The binder covers a patch of shikimate kinase from Spirochaetia that takes in a glycine-containing loop near the N-terminus, the helix that follows it, an acidic stretch and a segment near the C-terminus. The binder is an 80-residue miniprotein.

Target sequence: MKDHLFFCGIKHSGKSTLGAFYARANNLAWVDLDDLILKAIAPWTSVRAYYKQEGQMAFQAQEVAALETYLCSHHERTVISLGGGASDNEALLSLAKSRGRLIYLMVEEGVLFRRIISGGIPPFLDESDPKASFHALYARRHAIYGNICDVLVQLPNYPDIRDTASFLVETLKSEV

Starting binder: SLEEFEEELYEVLNESYDDDDASGARQREYVQLFDEADSAESVAEVWREALREFPDSNFLAANALLALQEQREKEAERSQ

Backbone model:
Amino acid sequence: MKDHLFFCGIKHSGKSTLGAFYARANNLAWVDLDDLILKAIAPWTSVRAYYKQEGQMAFQAQEVAALETYLCSHHERTVISLGGGASDNEALLSLAKSRGRLIYLMVEEGVLFRRIISGGIPPFLDESDPKASFHALYARRHAIYGNICDVLVQLPNYPDIRDTASFLVETLKSEV
Amino acid sequence: SLEEFEEELYEVLNESYDDDDASGARQREYVQLFDEADSAESVAEVWREALREFPDSNFLAANALLALQEQREKEAERSQ
Repeated sequence: MKDHLFFCGIKHSGKSTLGAFYARANNLAWVDLDDLILKAIAPWTSVRAYYKQEGQMAFQAQEVAALETYLCSHHERTVISLGGGASDNEALLSLAKSRGRLIYLMVEEGVLFRRIISGGIPPFLDESDPKASFHALYARRHAIYGNICDVLVQLPNYPDIRDTASFLVETLKSEV
Repeated sequence: SLEEFEEELYEVLNESYDDDDASGARQREYVQLFDEADSAESVAEVWREALREFPDSNFLAANALLALQEQREKEAERSQ
């Protein structure tokens, strides 16, 4: 049954918070996939620590397994916020599309760049040219999500997240 | 006050978009405390501790807001 809503987006798009707000507005359950993974990998205390030690393949297997486990034991329509690395996990994206709608929360590149560097240049960007480094990351992930998603929502950059959540609710009325 | 609590939640939600810091066991302990809270005031107390430890956690702010809304619904039911 293709009933669930899977929110994806580039880092700092607001996919977790907007997923929670959308779910509340529509009286749906909400889960964060990294949250489900952390429960499954006990006694690990961090998804990042697990990823660093066990590697990308092990982590991607946990993404798929945790989602499968949740969906097998929960039948109500759920909003699932996917993790930041979901673009690199074809099995996860395929599973999501088989069980619901994959919704790409798209934010303009300049807006995301400003959000990401607001506290300083993060380690995943090249300090010598952070804008070019981010452009390459953005272009790659935008192409992946744009190609595979069932719905692309271009999010506005409103000062109050409640206004962005209202825009999302209204935009998705005819799509889901 | 509860009004100040709600304002603090939206300040975090409007300014912080770091949704990667939600994946630690300590953050999950706070989510459990939000779920176990028995009043809006208890949620606010848990939030103030969470805010000190994770000042930019979009994830915890969202969970605190959902817990606050749940407590308001329970209180409305009791006043019938």

All structures and outcomes here come from computation, and none has been measured in an experiment. Each step mutates the parent, meaning the best design so far, and is compared with it. Mutated positions always belong to the binder.

## Step 1: position 69

Q: Do you expect Q to D at position 69 to push the binder's affinity up or down?

A: Down, by prediction. In helix 4, Q69 hydrogen-bonds to the target's R24. Aspartate may be too short to do the same, but the mutant cannot be placed reliably on the target, so that is a guess. The parent stays.

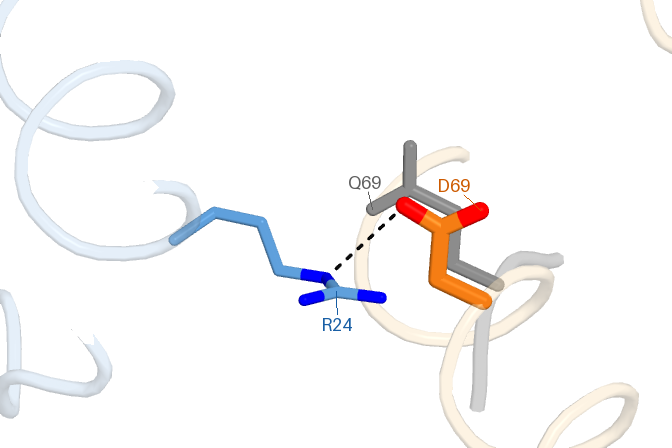
Q to D at position 69 beside target R24, with the old side chain gray, the new one orange and target residues blue. Here and below, any dashes link polar atoms that lie close in one sampled model; a bond that most other predictions lack is treated as absent in the text.

## Step 2: positions 25 and 59

Q: With A to V at position 25 and F to K at position 59, is the variant predicted to bind worse?

A: No, far better. In helix 2, V25 keeps alanine's backbone hydrogen bond and contact with target T45. In helix 4, position 59 trades contact with target W30 for salt bridges to target D32 and D35. Lysine plausibly suits that acidic patch, though the mutations are not tested separately and other contacts shift too. Both carry forward.

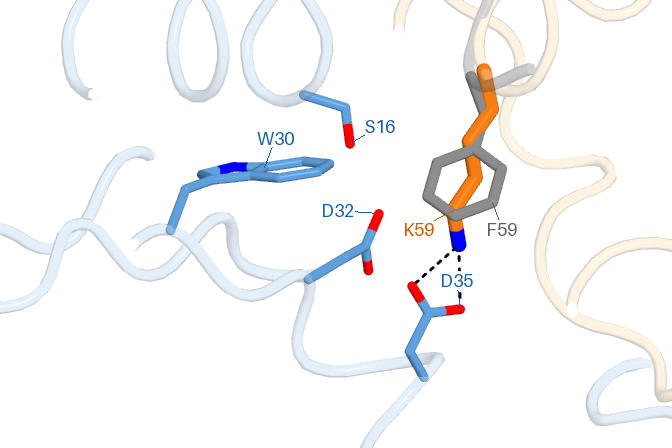
F to K at position 59, with target S16, W30, D32 and D35.

## Step 3: position 70

Q: Is the variant with E to D at position 70 predicted to be worse at binding than the parent?

A: No, it is better. E70, in helix 4, only grazes target R24, whereas D70 forms a salt bridge with it. The charge is unchanged, so the shorter side chain probably positions it better. D70 joins the parent.

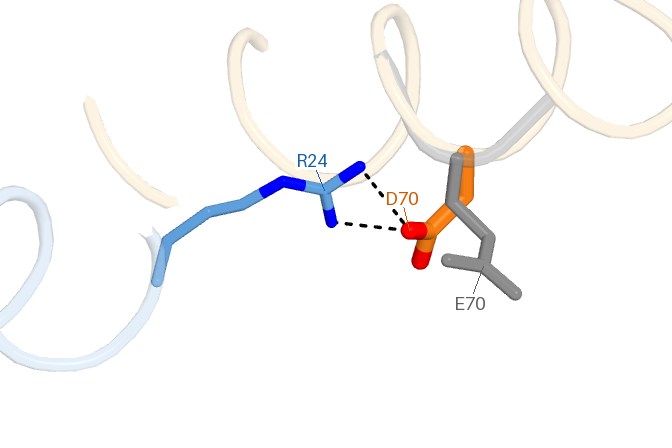
E to D at position 70, with target R24.

## Step 4: position 10

Q: Does Y to F at position 10 cost the binder predicted affinity?

A: No, it is about preserved. This helix 1 residue still rests against target I161 and R162, though it leaves target F21 and a few contacts elsewhere lapse. The hydroxyl seems dispensable. With no gain, Y10 stays.

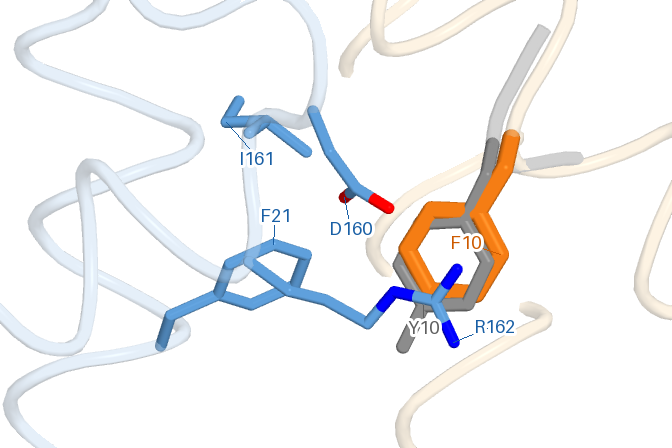
Y to F at position 10, with target F21, D160, I161 and R162.

## Step 5: positions 24 and 70

Q: With G to A at position 24 and D to L at position 70, does the variant retain less predicted affinity than the parent?

A: Yes, far less. In the loop before helix 2, A24 settles against target S46, which glycine only brushed. Uncharged L70 cannot keep the salt bridge to target R24. That loss probably hurts, but so may replacing a flexible glycine, and the effects cannot be separated. Neither mutation is kept.

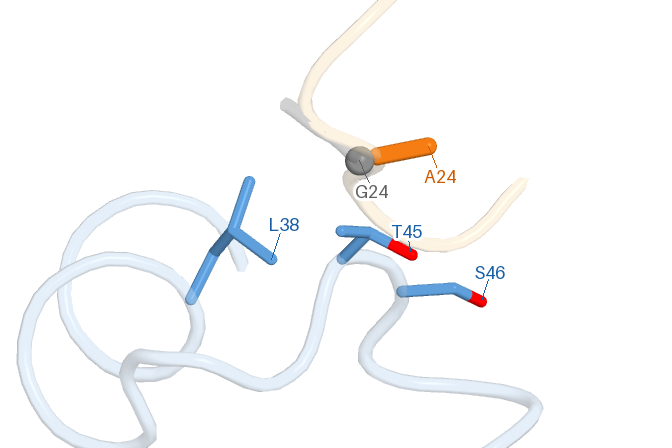
G to A at position 24, with target L38, T45 and S46.

## Step 6: position 18

Q: Suppose someone swaps D to L at position 18. Is that a predicted upgrade for binding?

A: No, a downgrade. Either loop residue touches target H12, but with leucine the binder's neighboring Y17 loses contact with target H12 and S13. A hydrophobic side chain may unsettle this polar loop. D18 stays.

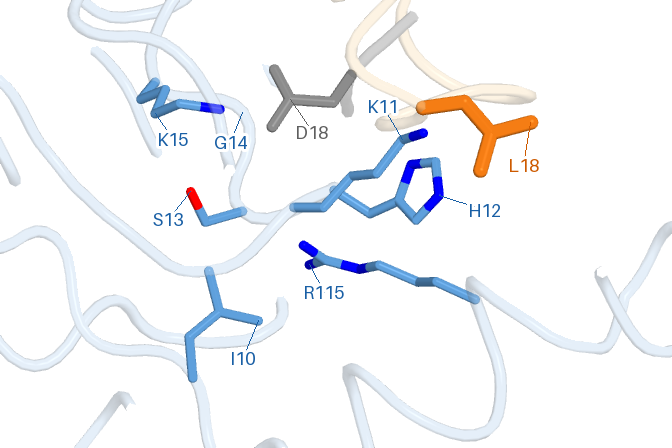
D to L at position 18, with target residues I10 through K15 and R115.

## Step 7: position 16

Q: Would you expect S to N at position 16 to move affinity up or down?

A: Neither, the prediction suggests. The loop serine lies at the fringe of target H12. With asparagine, the backbone hydrogen-bonds to that histidine, but binder Y17 loses touch with it, so the changes may cancel. The parent is unchanged.

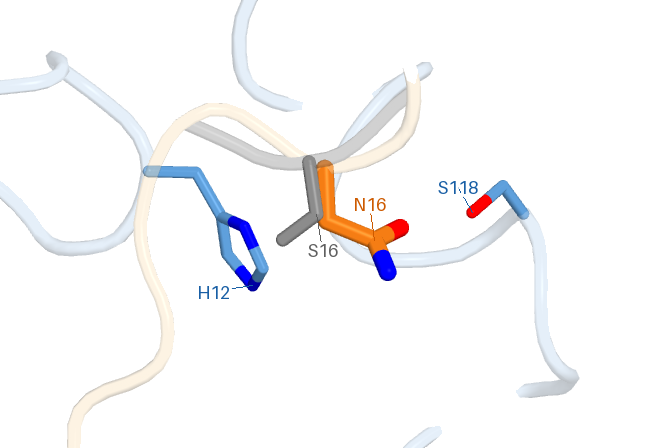
S to N at position 16, with target H12 and S118.

## Step 8: position 59

Q: Is the variant with K to Y at position 59 expected to bind worse?

A: Yes, worse. In this parent, K59 touches target S16 and forms a salt bridge with target D32. Tyrosine instead leans on target D35 and hydrogen-bonds to it. A neutral ring appears to be a poor substitute for a positive charge among these aspartates. K59 stays.

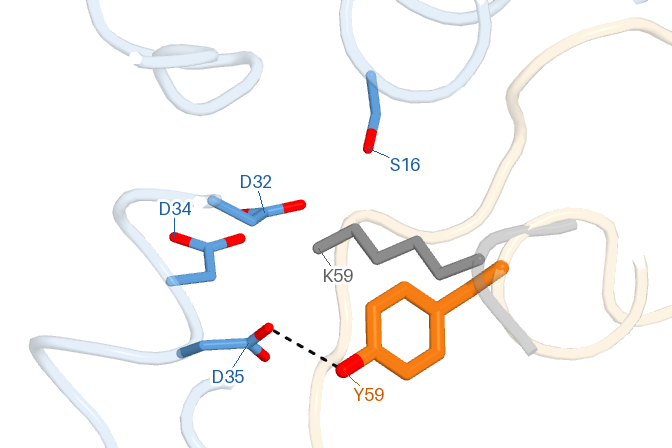
K to Y at position 59, with target S16, D32, D34 and D35.

## Step 9: position 14

Q: Is the variant with N to D at position 14 a worse binder than the parent in the prediction?

A: Yes, far worse. N14, in helix 1, lies against target D160 and hydrogen-bonds to the backbone of target I161. Aspartate lacks the amide hydrogen-bond donor and would put a negative charge beside D160. Either could matter, but no trustworthy bound model emerges to check this against. N14 stays.

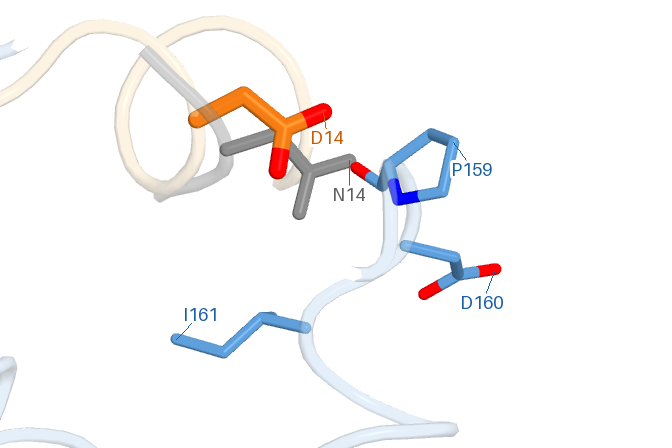
N to D at position 14, with target P159, D160 and I161.

## Step 10: position 17

Q: Does the variant with Y to L at position 17 lose predicted affinity?

A: Yes, affinity is lost. From the binder's loop, Y17 spreads across target H12, S13, G14, R115 and I161, and hydrogen-bonds to target T164 and the backbone of target Y158. Leucine only skims H12 and R115, probably because it lacks the ring's reach and flat face. Y17 stays.

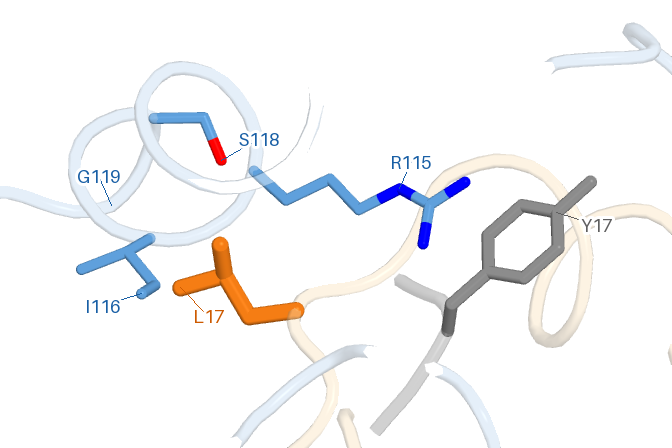
Y to L at position 17, with the old binder laid onto the new pose and target R115, I116, S118 and G119 drawn.

## Step 11: position 21

Q: Does the variant with D to W at position 21 retain less predicted affinity than the parent?

A: No, about the same. The loop aspartate has no lasting partner, while tryptophan reaches target S16, T17 and W30. However, binder R28 loses its salt bridge to target D35, which may offset the added surface. The mutation is dropped.

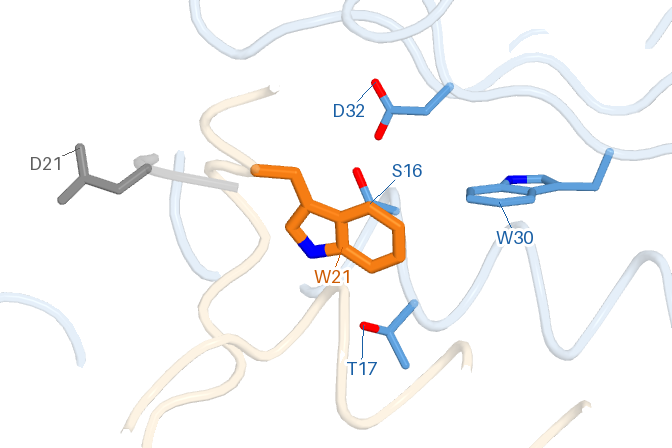
D to W at position 21, with the old binder laid onto the new pose and target S16, T17, W30 and D32 drawn.

## Step 12: position 65

Q: Suppose we change L to M at position 65. Is binding predicted to improve?

A: No, it is more of a wash. Both side chains extend from helix 4 to target F21, and their similar size and hydrophobicity probably let them do the same job. L65 stays.

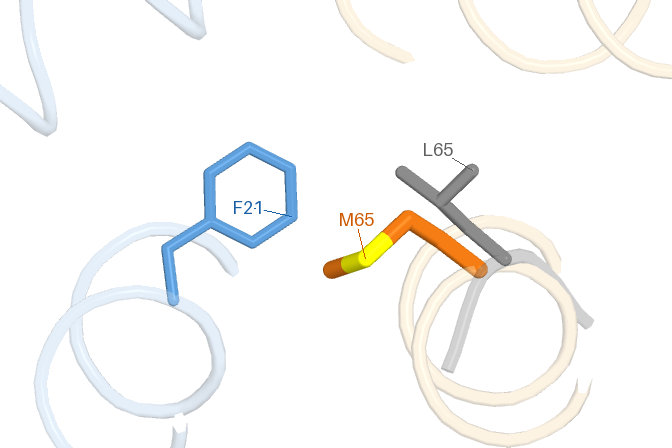
L to M at position 65, with target F21.

## Step 13: position 62

Q: Which way do you think A to V at position 62 pushes affinity?

A: Up, in the model. Alanine in helix 4 hardly reaches target T17, while valine nestles against both T17 and F21. Binder L66 also gains contact with target W30, although binder L13 leaves F21. The extra methyl groups likely fill a gap. V62 joins the parent.

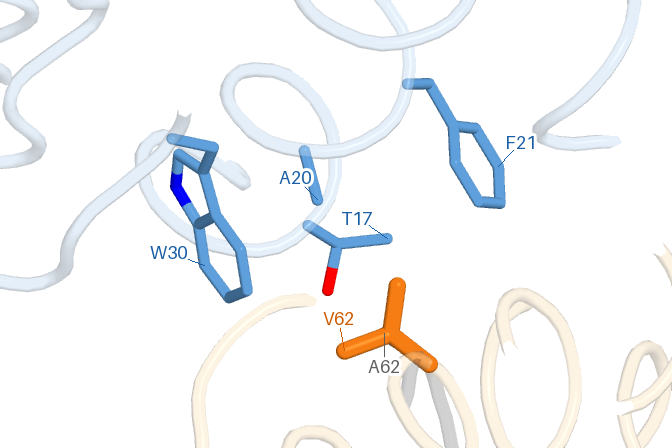
A to V at position 62, with target T17, A20, F21 and W30.

## Step 14: position 71

Q: Is Q to L at position 71 predicted to make the variant bind worse?

A: No, it binds about equally. Neither side chain makes a consistent contact with the target from this spot in helix 4, which may be why the chemistry matters little. Q71 stays.

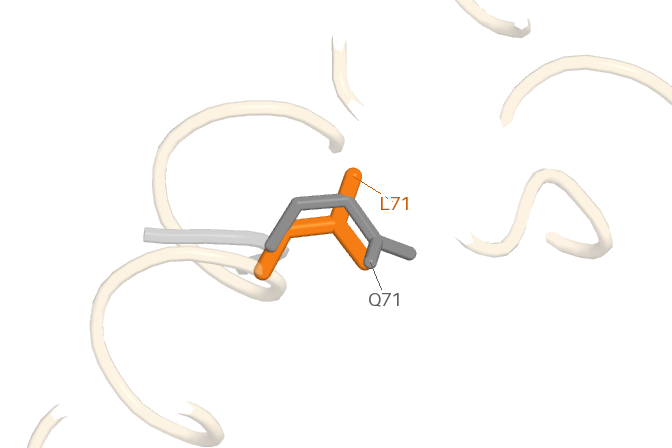
Q to L at position 71, with no target residue close enough to draw.

## Step 15: position 65

Q: With L to F at position 65, is the variant expected to be worse at binding than the parent?

A: Yes, worse. Phenylalanine still meets target F21, but binder L13 leaves target T17 and binder Q69 loses its hydrogen bond to target R24. Since methionine is tolerated, the bulkier, rigid ring may be displacing its neighbors. L65 stays.

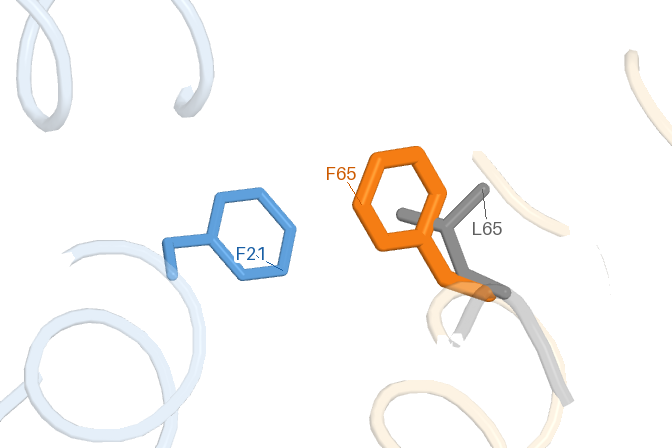
L to F at position 65, with target F21.

## Step 16: position 10

Q: Does Y to I at position 10 lower the predicted affinity?

A: No, it is roughly preserved. Isoleucine keeps the contact with target R162 and gives up target F21, which binder L13 now touches again. This position does not seem to need a ring. The parent keeps Y10.

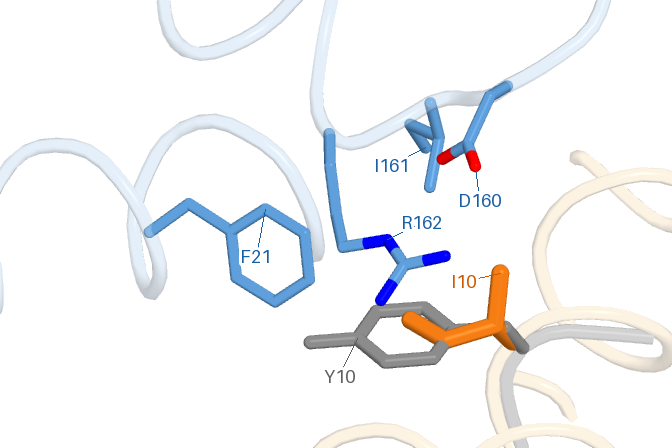
Y to I at position 10, with target F21, D160, I161 and R162.

## Step 17: position 58

Q: Does N to T at position 58 leave the variant with less predicted affinity than the parent?

A: No, with about the same. N58, in helix 4, is only marginally in touch with target T17, and threonine has no stable target partner. There seems to be little to lose here. N58 stays.

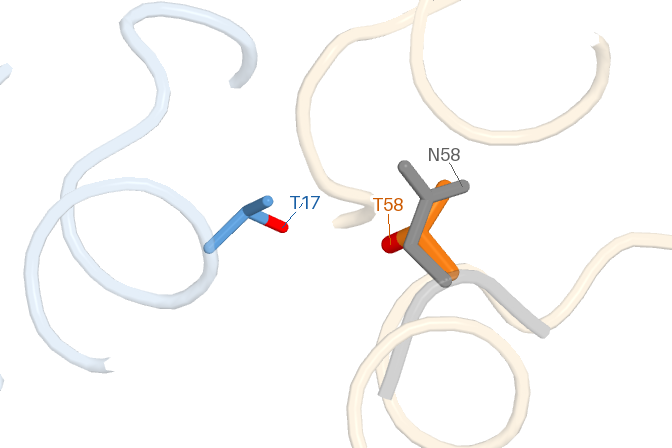
N to T at position 58, with target T17.

## Step 18: positions 17 and 18

Q: Suppose someone combines Y to F at position 17 with D to E at position 18. Is that a predicted upgrade?

A: No, it comes out about even. F17 keeps target H12 and R115 but loses G14 and I161. E18 moves from target H12 to G14 and K15, forming a salt bridge with K15 and hydrogen bonds to the backbone of K15 and S16. Gains at one position may balance losses at the other, but neither is tested alone. The parent stands.

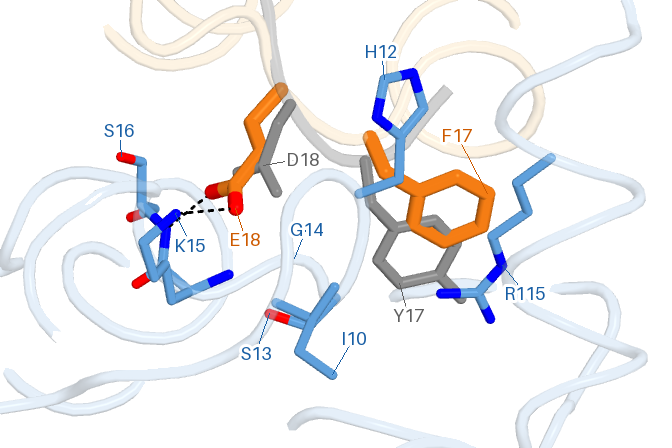
Y to F at position 17 and D to E at position 18, with target I10, H12 through S16, and R115.

## The resulting design

The best design overall comes from step 13 and carries V25, K59, V62 and D70. It is predicted to bind far better than the starting design, and its interface is modelled with confidence.

Final binder: SLEEFEEELYEVLNESYDDDDASGVRQREYVQLFDEADSAESVAEVWREALREFPDSNKLAVNALLALQDQREKEAERSQ

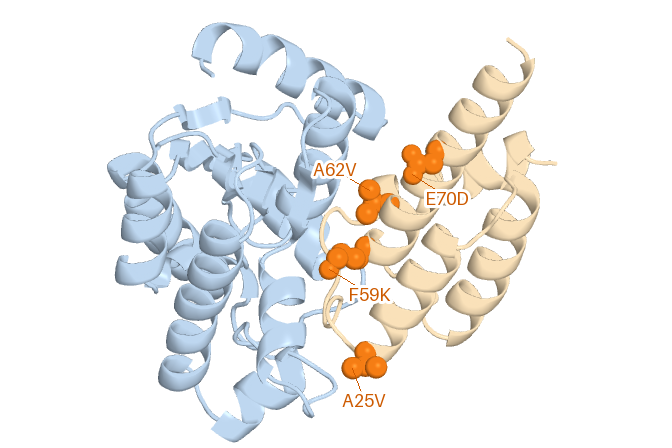
The whole final complex, with the target pale blue, the binder pale orange and the side chains that differ from the start as orange spheres.

## What this target wants

The predictions favor matching the target's charges. That means lysine at binder position 59 facing target D32 and D35, and aspartate at position 70 facing target R24. Binder Q69 and E73 also engage R24, while binder R28 pairs with target D35 and binder D20 with target K11.

Around target T17 and F21, they favor hydrophobic side chains of moderate size: valine at position 62, and leucine or methionine at 65. They also favor the amide of N14 beside target D160 and I161, and an aromatic ring at position 17 against target H12 and R115. Binder S23 and V25 hold target V47 and T45 through backbone hydrogen bonds. Positions 10, 16, 21, 58 and 71 tolerate the substitutions tried, without predicted gain.

The predictions argue against aspartate at 14 or 69, leucine at 17 or 18, tyrosine at 59, phenylalanine at 65, and the combination of alanine at 24 with leucine at 70.